The target is serine acetyltransferase from a bacterium of the Terrabacteria group, an enzyme that acetylates serine on the way to cysteine. The binding site consists mostly of loops, where a nonpolar patch lies among acidic and basic side chains.

Target sequence: MFNRLKEDIDNIMHKDPAIKSVMEVILYPSIHALLFHKVSHKLYKAKLYFLARLISQISRFLTGIEIHPGALIGRRVFIDHGMGVVIGETAEIGDNVTIYHGVTLGGVGTEQGKRHPSIGDNVIIGAGAKILGPIEIGENSKIGANSVVLKSVPKNKTVVGIPGKILEDII

Starting antibody Fv: VH: QVQLVQSGAEVKKPGASVKVSCKASGYKFTRYYIHWVRQAPGQGLEWMGRINAYDGDTKYAPRLQDRVTMTRDTSTSTVYMELSSLRSEDTAVYYCARGKAMTINYWGQGTTVTVSS VL: DVVMTQSPLSLPVTLGQPASISCKSSQSLVEDGVFTFVNWFQQRPGQSPRRLIYEVDYRDSGVPDRFSGSGSGTDFTLKISRVEAEDVGVYYCMQGTYLELTFGQGTRLEIK

Predicted complex (target, then binder):
Amino acid sequence: MFNRLKEDIDNIMHKDPAIKSVMEVILYPSIHALLFHKVSHKLYKAKLYFLARLISQISRFLTGIEIHPGALIGRRVFIDHGMGVVIGETAEIGDNVTIYHGVTLGGVGTEQGKRHPSIGDNVIIGAGAKILGPIEIGENSKIGANSVVLKSVPKNKTVVGIPGKILEDII
Amino acid sequence: QVQLVQSGAEVKKPGASVKVSCKASGYKFTRYYIHWVRQAPGQGLEWMGRINAYDGDTKYAPRLQDRVTMTRDTSTSTVYMELSSLRSEDTAVYYCARGKAMTINYWGQGTTVTVSS
Amino acid sequence: DVVMTQSPLSLPVTLGQPASISCKSSQSLVEDGVFTFVNWFQQRPGQSPRRLIYEVDYRDSGVPDRFSGSGSGTDFTLKISRVEAEDVGVYYCMQGTYLELTFGQGTRLEIK
């Protein structure tokens, strides 16, 4: 528990050059949203679904970041600014992922089970990007701001535009 | 390099159980599902189920859900599939395979399980 | 349950000629008009299956470009532009859009 908190604090320190001291990290919505999610996810795994969602909604109210209790979130995830981020129930997020404000990891359709994206390690998701459906974003890839991604992305790629296109394929 | 190494061949009598192991290497074990697929002699592929290596969440094919159990050990990067109440029609090659929820991309070498009296 | 039906089940082909394998699903695999998780696998004699194609038309790493996938809705096709001796084996389609994952019956590709 506390080792993961320390990692998250250290990660914010490394990723935001504006920080002048460790105490400023207390002000970051990312750290609070991640702490709330640890609790809501434990409740979700214990099948206490109402309580899990209640904690998640309190977190959304306080941080502007909505993380469904079911989401799987890796280590050293940074949700920068965070306002308007939505992370769905079956979303899976790897380690060292950076998510900017207004990002949606959303599900579509009426299928049961896995219906939200899986985000590989070291992925950077630009502000306002929409990644939809049970697709995979390969490790080390970058998703451009305001992109709409509807198909899986191989590792080590950059995606831009609406609909999202792998940059190598358009230049 | 991704590798999935399965335990050796088994011969079982009807009514027994079999437990096949699948040791993963060359990738972050907890980031992927392990699927199990079997192939009876001269037959096609049958999906048995999958386990999320991260949290142990499982989904099983409805025909097998009463008899199949999948577990994993993150400390050894190993997945186990146990099939109980074996019948002669359970004679098959059993594959573990790495993937995500919607696809399978790397397969183990297969484990032959023979059920005979 | 989504049933995947392959045709033909046996496909003798002359070396260097094209081959085409059809896979039809019992219901549309296009969720909300956008997401289709159809996969193609090759199983050479005595070997484990190998993924060739995922998400209908994405070629997997290391797969020769003579292999291609296409299709939408209920109808999907694997094409081999010029069959080589190493292509002998059984080819399976699989849908991953709906739980439970289901395979086609397989198409046995042989050299005449």
């Amino acid at each position: 528990m506390f080792n993961r908190l320390k990692e998250d604090i250290d990660n914010i320190m490394h990723k935001d050059p504006a920080i002048k001291s460790v105490m400023e990290v207390i002000l970051y919505p990312s750290i609070h949203a991640l702490l709330f999610h640890k609790v809501s996810h434990k409740l979700y795994k214990a099948k206490l679904y109402f309580l899990a969602r209640l904690i998640s909604q309190i977190s959304r109210f306080l941080t502007g970041i909505e993380i469904h209790p079911g989401a799987l979130i890796g280590r050293r995830v940074f949700i920068d600014h965070g306002m308007g981020v939505v992370i769905g129930e079956t979303a899976e997020i790897g380690d060292n992922v950076t998510i900017y404000h207004g990002v949606t990891l959303g599900g579509v359709g009426t299928e049961q089970g896995k219906r939200h994206p899986s985000i590989g390690d070291n992925v950077i998701i630009g502000a306002g990007a929409k990644i939809l459906g049970p697709i995979e974003i390969g490790e080390n890839s970058k998703i451009g701001a305001n992109s709409v991604v509807l198909k899986s992305v191989p590792k080590n790629k950059t995606v831009v535009g609406i609909p999202g296109k792998i940059l190598e394929d358009i230049i | 390099q991704v590798q999935l190494v399965q335990s050796g061949a088994e011969v079982k009598k009807p009514g027994a159980s079999v437990k096949v192991s699948c040791k993963a290497s060359g990738y972050k074990f907890t980031r992927y599902y392990i699927h199990w697929v079997r192939q009876a002699p001269g037959q096609g592929l049958e999906w048995m189920g999958r386990i999320n290596a991260y949290d142990g969440d499982t989904k099983y094919a409805p025909r097998l859900q009463d008899r199949v159990t999948m577990t994993r050990d993150t400390s050894t990067s190993t997945v186990y599939m146990e099939l109980s109440s074996l019948r002669s029609e359970d004679t098959a090659v059993y594959y573990c395979a790495r993937g995500k929820a919607m696809t399978i991309n790397y397969w183990g070498q297969g484990t032959t399980v023979t059920v005979s009296s | 349950d989504v049933v995947m039906t392959q045709s033909p089940l046996s496909l003798p082909v002359t070396l260097g000629q094209p081959a085409s394998i059809s896979c039809k699903s019992s219901q549309s695999l296009v969720e909300d008009g956008v997401f289709t998780f159809v996969n193609w696998f090759q199983q050479r004699p005595g070997q484990s299956p190998r993924r060739l194609i995922y998400e209908v038309d994405y070629r997997d790493s290391g797969v020769p470009d003579r292999f291609s996938g296409s299709g939408s809705g209920t109808d999907f096709t694997l094409k081999i532009s010029r069959v080589e001796a190493e292509d002998v084996g059984v080819y399976y389609c699989m849908q991953g859009t709906y739980l439970e994952l289901t395979f086609g019956q397989g198409t046995r590709l042989e050299i005449k």

Heavy- and light-chain residues carry the prefixes H: and L:, target residues have none, and numbering is sequential along each chain. All structures and binding outcomes here are predictions, with no measured affinities behind them.

At the outset, the heavy chain pairs H:Lys28 and H:Arg31 with Asp95 and Asp121, while the light chain covers the region around Pro134, Leu150 and Ser152. Each mutant is built on and compared with the running best, initially this design.

What happens when H:Y54I puts a branched side chain in place of a ring in CDR-H2? Predicted binding is improved, and this mutant becomes the running best. The tyrosine rests against Leu72, whereas the smaller isoleucine only grazes it, so the contacts do not explain the gain.

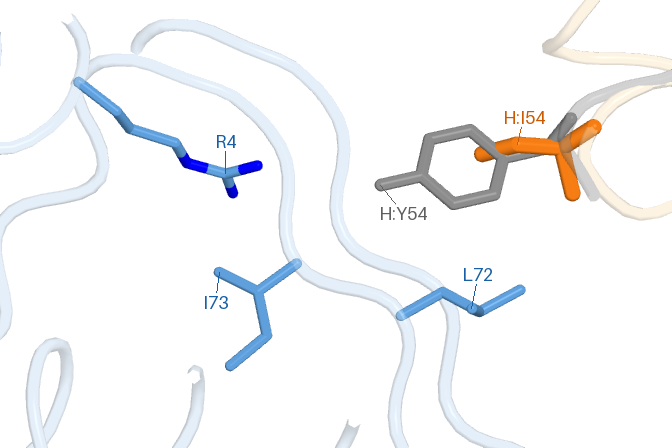
H:Y54I is shown near Arg4, Leu72 and Ile73, with the old side chain gray, the new one orange and target residues blue. Each close-up shows one of several predicted models, with close polar atoms joined by dashes; only those that persist from model to model count as bonds in the text.

How does H:R31K/H:N52S/L:F35K fare? It is strongly disfavored by the calculation, which finds no reliable bound arrangement. Beforehand, H:Arg31 forms salt bridges with Asp95 and Asp121, H:Asn52 brushes Glu92, and L:Phe35 in CDR-L1 lies against Val108, Leu132 and Gly133. Placing a charged lysine on that nonpolar patch is a plausible cause, though the substitutions are not tested separately.

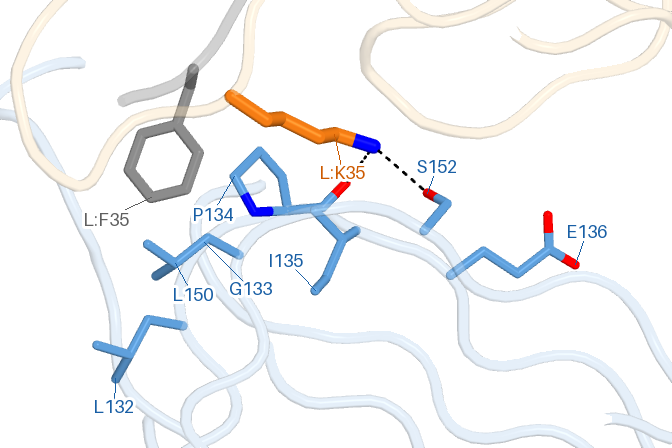
L:F35K is shown with Leu132, Gly133, Pro134, Ile135 and Leu150.

What about H:Y33F/L:F37N? Predicted binding is reduced. Either ring at H:33 makes only slight contact with Glu92, but asparagine gives up the packing of L:Phe37, in CDR-L1, against Pro134 and Ile135. H:Met102 also leaves Pro134, and L:Asp32 and L:Phe35 leave Val108. A new salt bridge from H:Lys100 to Glu92 and contact between L:Val34 and Val108 apparently fail to compensate.

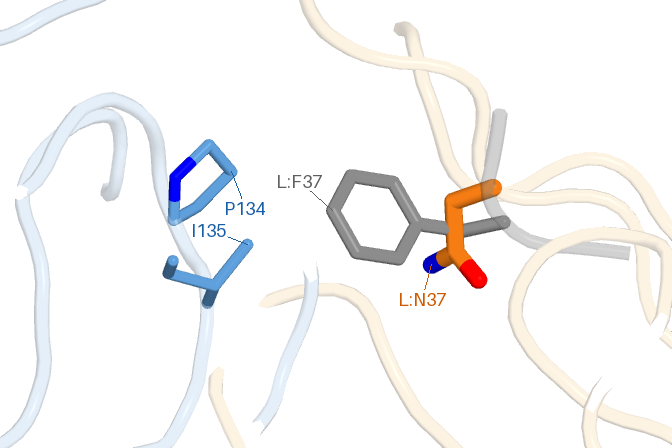
L:F37N is shown beside Pro134 and Ile135.

Does H:K28R/L:Y58W, which keeps a positive charge and an aromatic ring, change much? It is expected to hurt badly. In the running best, H:Lys28 in CDR-H1 pairs with Asp95 and Asp121, while L:Tyr58 in CDR-L2 lies along Lys151 and Ser152 and hydrogen-bonds to the Ser152 backbone. Tryptophan is bulkier and lacks the hydroxyl, which may matter, but without a trustworthy model of this complex the cause stays open.

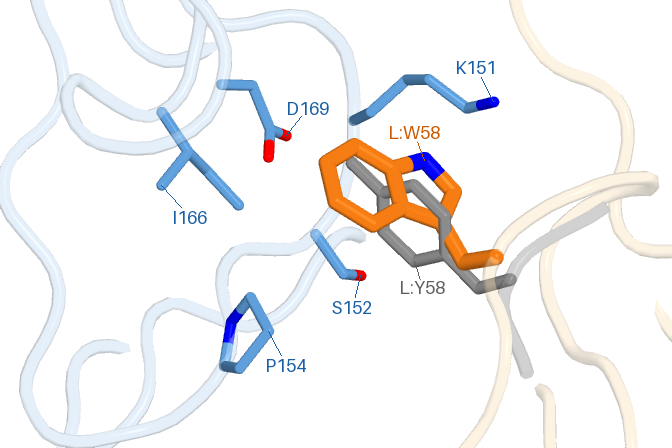
L:Y58W is shown with Lys151, Ser152 and Pro154.

Where does H:I54Y/H:K100R/L:Y58S lead? The calculation favors it, and it becomes the running best. In CDR-H3, lysine merely rests against Glu136, whereas arginine keeps that contact and forms salt bridges with Glu92 and Glu136. The restored H:Tyr54 meets Leu72 again, and L:Ser58 trades the tyrosine's contacts for a hydrogen bond to Lys151. H:Arg50 and the L:Gly96 backbone also gain hydrogen bonds to Gln112. Arginine's broad guanidinium group seems well suited to spanning the glutamates, although this mutant cannot assign the credit.

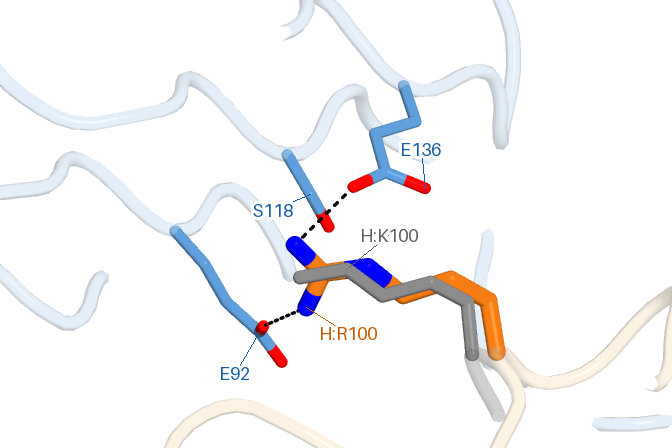
H:K100R is shown with Glu92, Ser118 and Glu136.

What follows from L:E55L alone, in CDR-L2? Predicted binding is sharply reduced, and the antibody can no longer be placed with confidence. The glutamate hydrogen-bonds to the side chain and backbone of Ser152, while its own backbone bonds to Lys151. Leucine's side chain cannot accept hydrogen bonds, which probably makes it a poor partner for this polar spot.

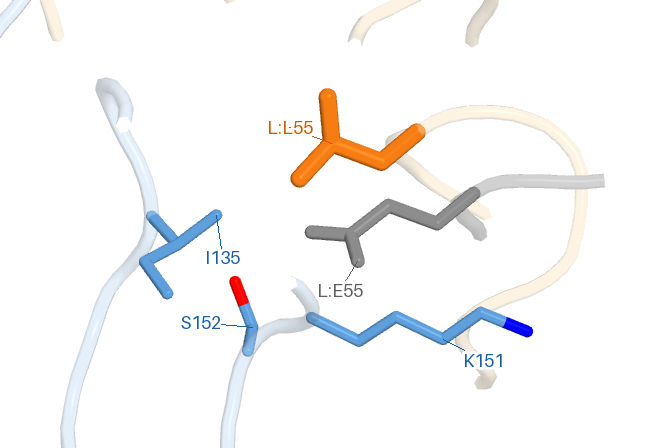
L:E55L is shown near Ile135, Lys151 and Ser152.

And H:Y54I/L:E31H/L:E55T? This mutant is heavily disfavored and yields no dependable complex. It alters the residues that meet Leu72, the Gly109–Thr110 loop and Ser152, respectively. Threonine is polar but may be too short to replace glutamate's hydrogen bonds, a reading that also fits the leucine result. The accompanying substitutions could contribute too.

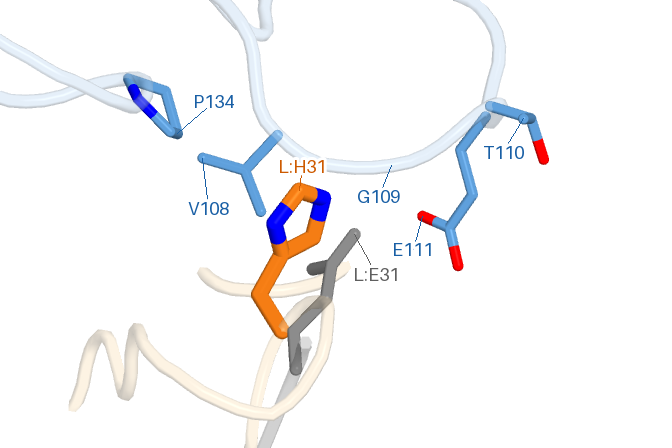
L:E31H is shown with Val108, Gly109, Thr110 and Glu111.

How does the calculation treat H:Y54E/L:D32Y/L:T97N? Predicted binding is essentially unchanged, so the running best stays. Glutamate at H:54 still lies against Leu72. In CDR-L1, tyrosine loses the aspartate's contact with Val108 and its bond to the Gly109 backbone, and only skims Glu111. Asparagine at L:97 drops a faint contact with Gln112. The bonds from H:Arg50 and L:Gly96 to Gln112 vanish too, as does the contact of L:Glu31 with Thr110, suggesting that these are dispensable or somehow offset.

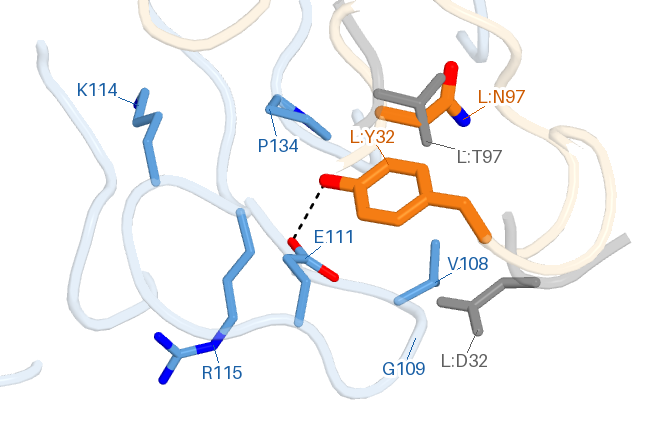
L:D32Y/L:T97N is shown with Val108, Gly109, Glu111 and Lys114.

What does removing a hydroxyl with H:Y32F do in CDR-H1? It makes little predicted difference and is not kept. Both rings sit at the fringe of Glu136, so the hydroxyl appears to have little work to do.

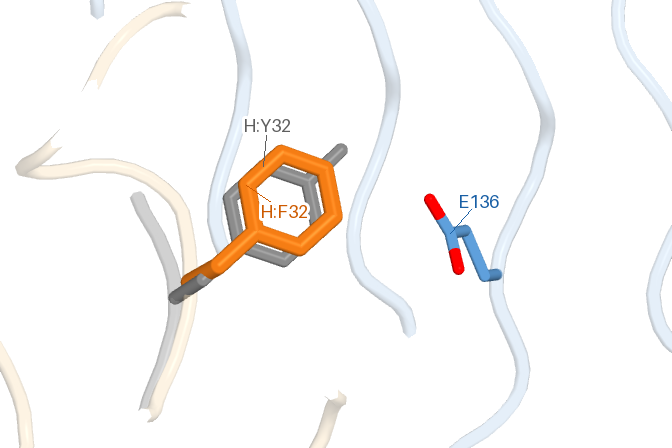
H:Y32F is shown beside Glu136.

What of L:L101N, in CDR-L3? The substitution is expected to hurt. Leucine just reaches Gln112, and asparagine makes no lasting contact with the target. H:Arg50 and L:Gly96 lose their bonds to Gln112, and L:Glu31 leaves Thr110. The same losses carry no net cost in H:Y54E/L:D32Y/L:T97N, so they are an incomplete explanation; leucine may also support the antibody's own loop structure.

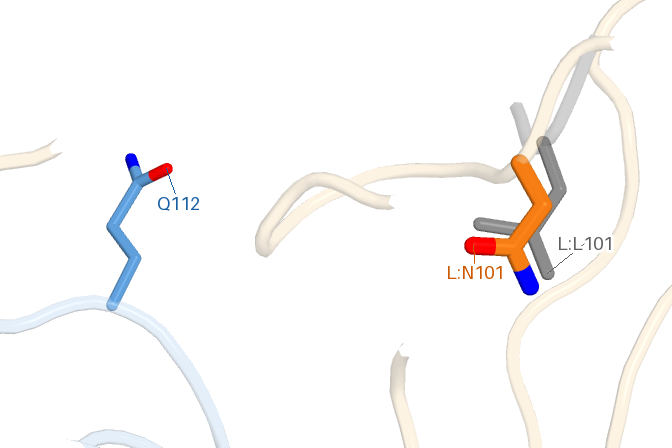
L:L101N is shown beside Gln112.

How does trimming CDR-H3 with H:M102A/H:T103G turn out? Predicted binding is reduced. Methionine stretches across Thr110, Gln112 and Pro134, while alanine scarcely reaches Pro134. The Gln112 hydrogen bonds and the contact of L:Glu31 with Thr110 again disappear. Lost methionine packing is a likely cause. Neither residue at H:103 holds the target steadily, but glycine there could loosen the loop.

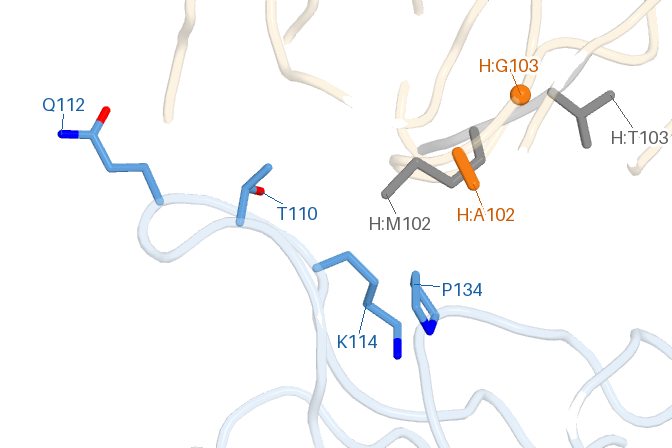
H:M102A/H:T103G is shown with Thr110, Gln112, Lys114 and Pro134.

What does H:R100N do in the same loop? The calculation strongly disfavors it and settles on no credible binding geometry. Short, neutral asparagine cannot reproduce arginine's salt bridges to Glu92 and Glu136. Because this substitution stands alone, it supports the inference that a long, positive side chain matters here.

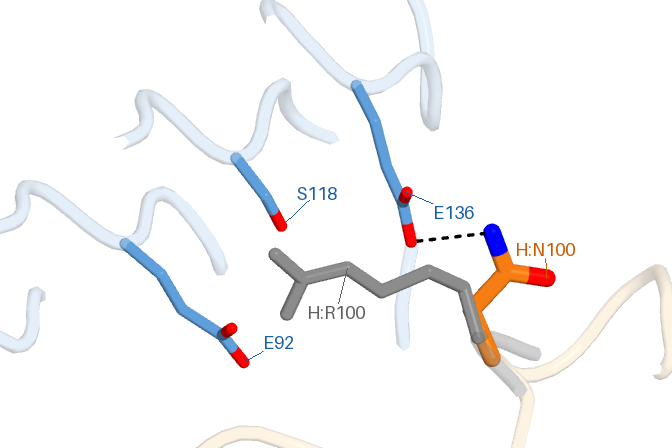
H:R100N is shown with Glu92, Ser118 and Glu136.

What comes of replacing two glutamates through L:E31L/L:E100P? Predicted binding is improved, giving a new running best. In CDR-L1, glutamate lies against Gly109 and Thr110, whereas leucine meets Val108 and Thr110. Neither residue at L:100, in CDR-L3, keeps contact with the target. The L:Thr97 backbone gains a hydrogen bond to Gln112, and L:Tyr98 leaves Glu111. Leucine may suit the nonpolar valine, and proline may stiffen its loop, but their contributions cannot be separated.

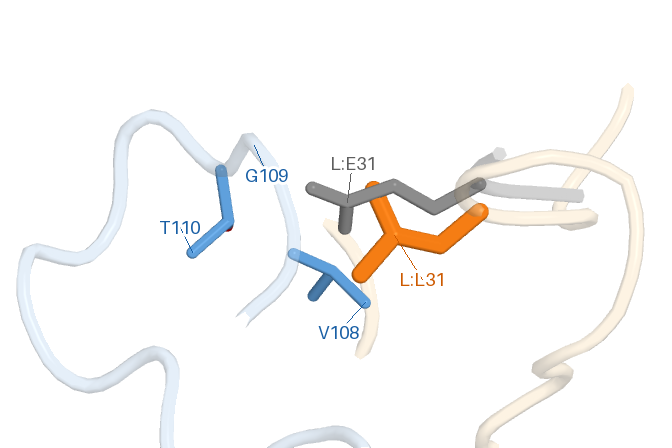
L:E31L is shown with Val108, Gly109 and Thr110.

Does the extra carbon of L:V34L matter in CDR-L1? Computed binding stays about level, and valine is retained. Valine sits against Leu150 and leucine makes only glancing contact, so a close fit here seems to count for little.

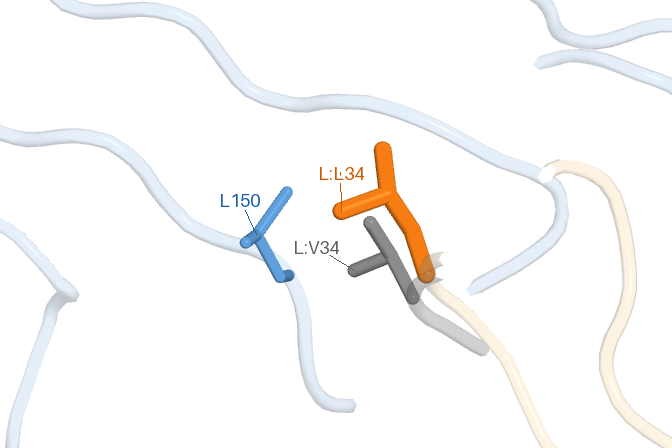
L:V34L is shown beside Leu150.

What happens when L:G96S adds a side chain in CDR-L3? It is expected neither to help nor to hurt, and glycine stays. Both residues hydrogen-bond to Gln112 through the backbone, which probably explains why either serves.

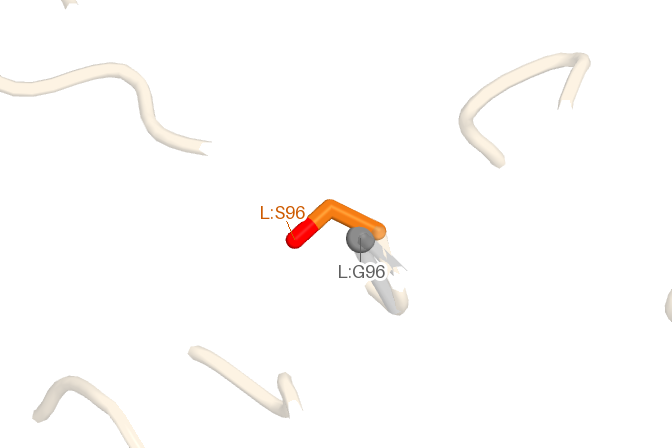
L:G96S is shown with no target residue close enough to draw.

How does H:Y33F behave by itself in CDR-H1? Predicted binding is about unchanged, and the running best stands. Only a marginal contact with Lys114 is lost. This points to L:F37N as the likelier liability in H:Y33F/L:F37N, although the surrounding design differs.

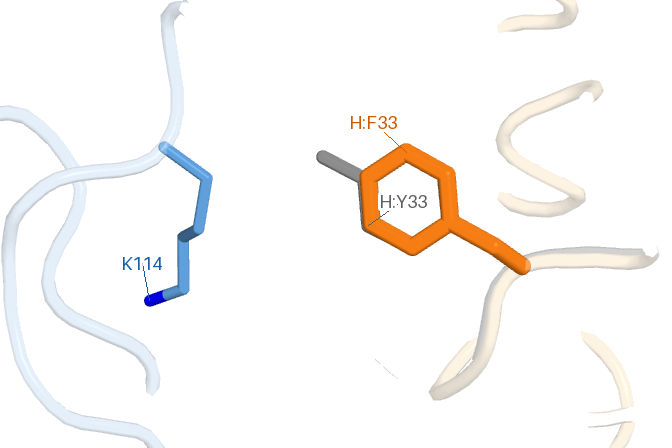
H:Y33F is shown beside Lys114.

The overall best design carries H:K100R/L:E31L/L:Y58S/L:E100P, with the starting tyrosine back at H:54. Its predicted binding is greatly improved over the start, and its interface is modelled with confidence.

Final sequences: VH: QVQLVQSGAEVKKPGASVKVSCKASGYKFTRYYIHWVRQAPGQGLEWMGRINAYDGDTKYAPRLQDRVTMTRDTSTSTVYMELSSLRSEDTAVYYCARGRAMTINYWGQGTTVTVSS VL: DVVMTQSPLSLPVTLGQPASISCKSSQSLVLDGVFTFVNWFQQRPGQSPRRLIYEVDSRDSGVPDRFSGSGSGTDFTLKISRVEAEDVGVYYCMQGTYLPLTFGQGTRLEIK

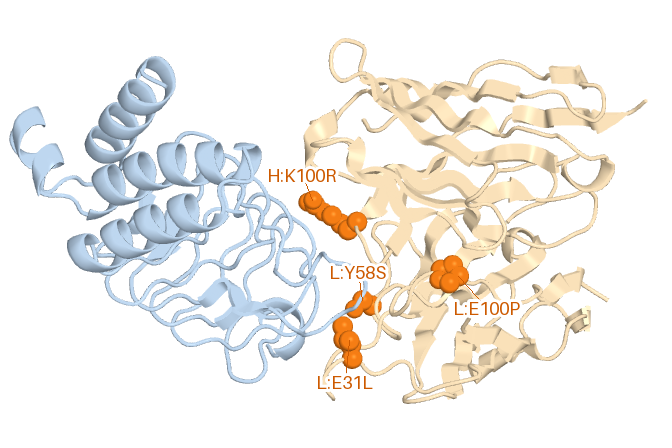
The whole final complex is shown with the target pale blue, the binder pale orange and side chains that differ from the start as orange spheres.

Against this target, the predictions favor long, positive side chains facing the acidic residues. The clearest case is arginine at H:100, between Glu92 and Glu136. H:Lys28 and H:Arg31 play a similar role at Asp95 and Asp121, though neither is tested alone. Over the nonpolar patch of Val108, Leu132, Pro134, Ile135 and Leu150, the favored design places aromatic rings at L:35 and L:37, methionine at H:102 and leucine at L:31, with the evidence coming from combined substitutions. Ser152 appears to need an acceptor with glutamate's reach at L:55. In CDR-L3, leucine is preferred to asparagine at L:101, and proline at L:100 belongs to a favored combination, as does serine at L:58 in CDR-L2.

Modest substitutions at H:32, H:33, L:34 and L:96 make little computed difference, and H:54 accepts varied chemistry. The predictions argue against removing the charge and reach of H:Arg100 or the hydrogen bonds of L:Glu55. Less directly, they warn against shortening H:Met102, putting tryptophan at L:58, or replacing the rings over the nonpolar patch with charged or polar side chains.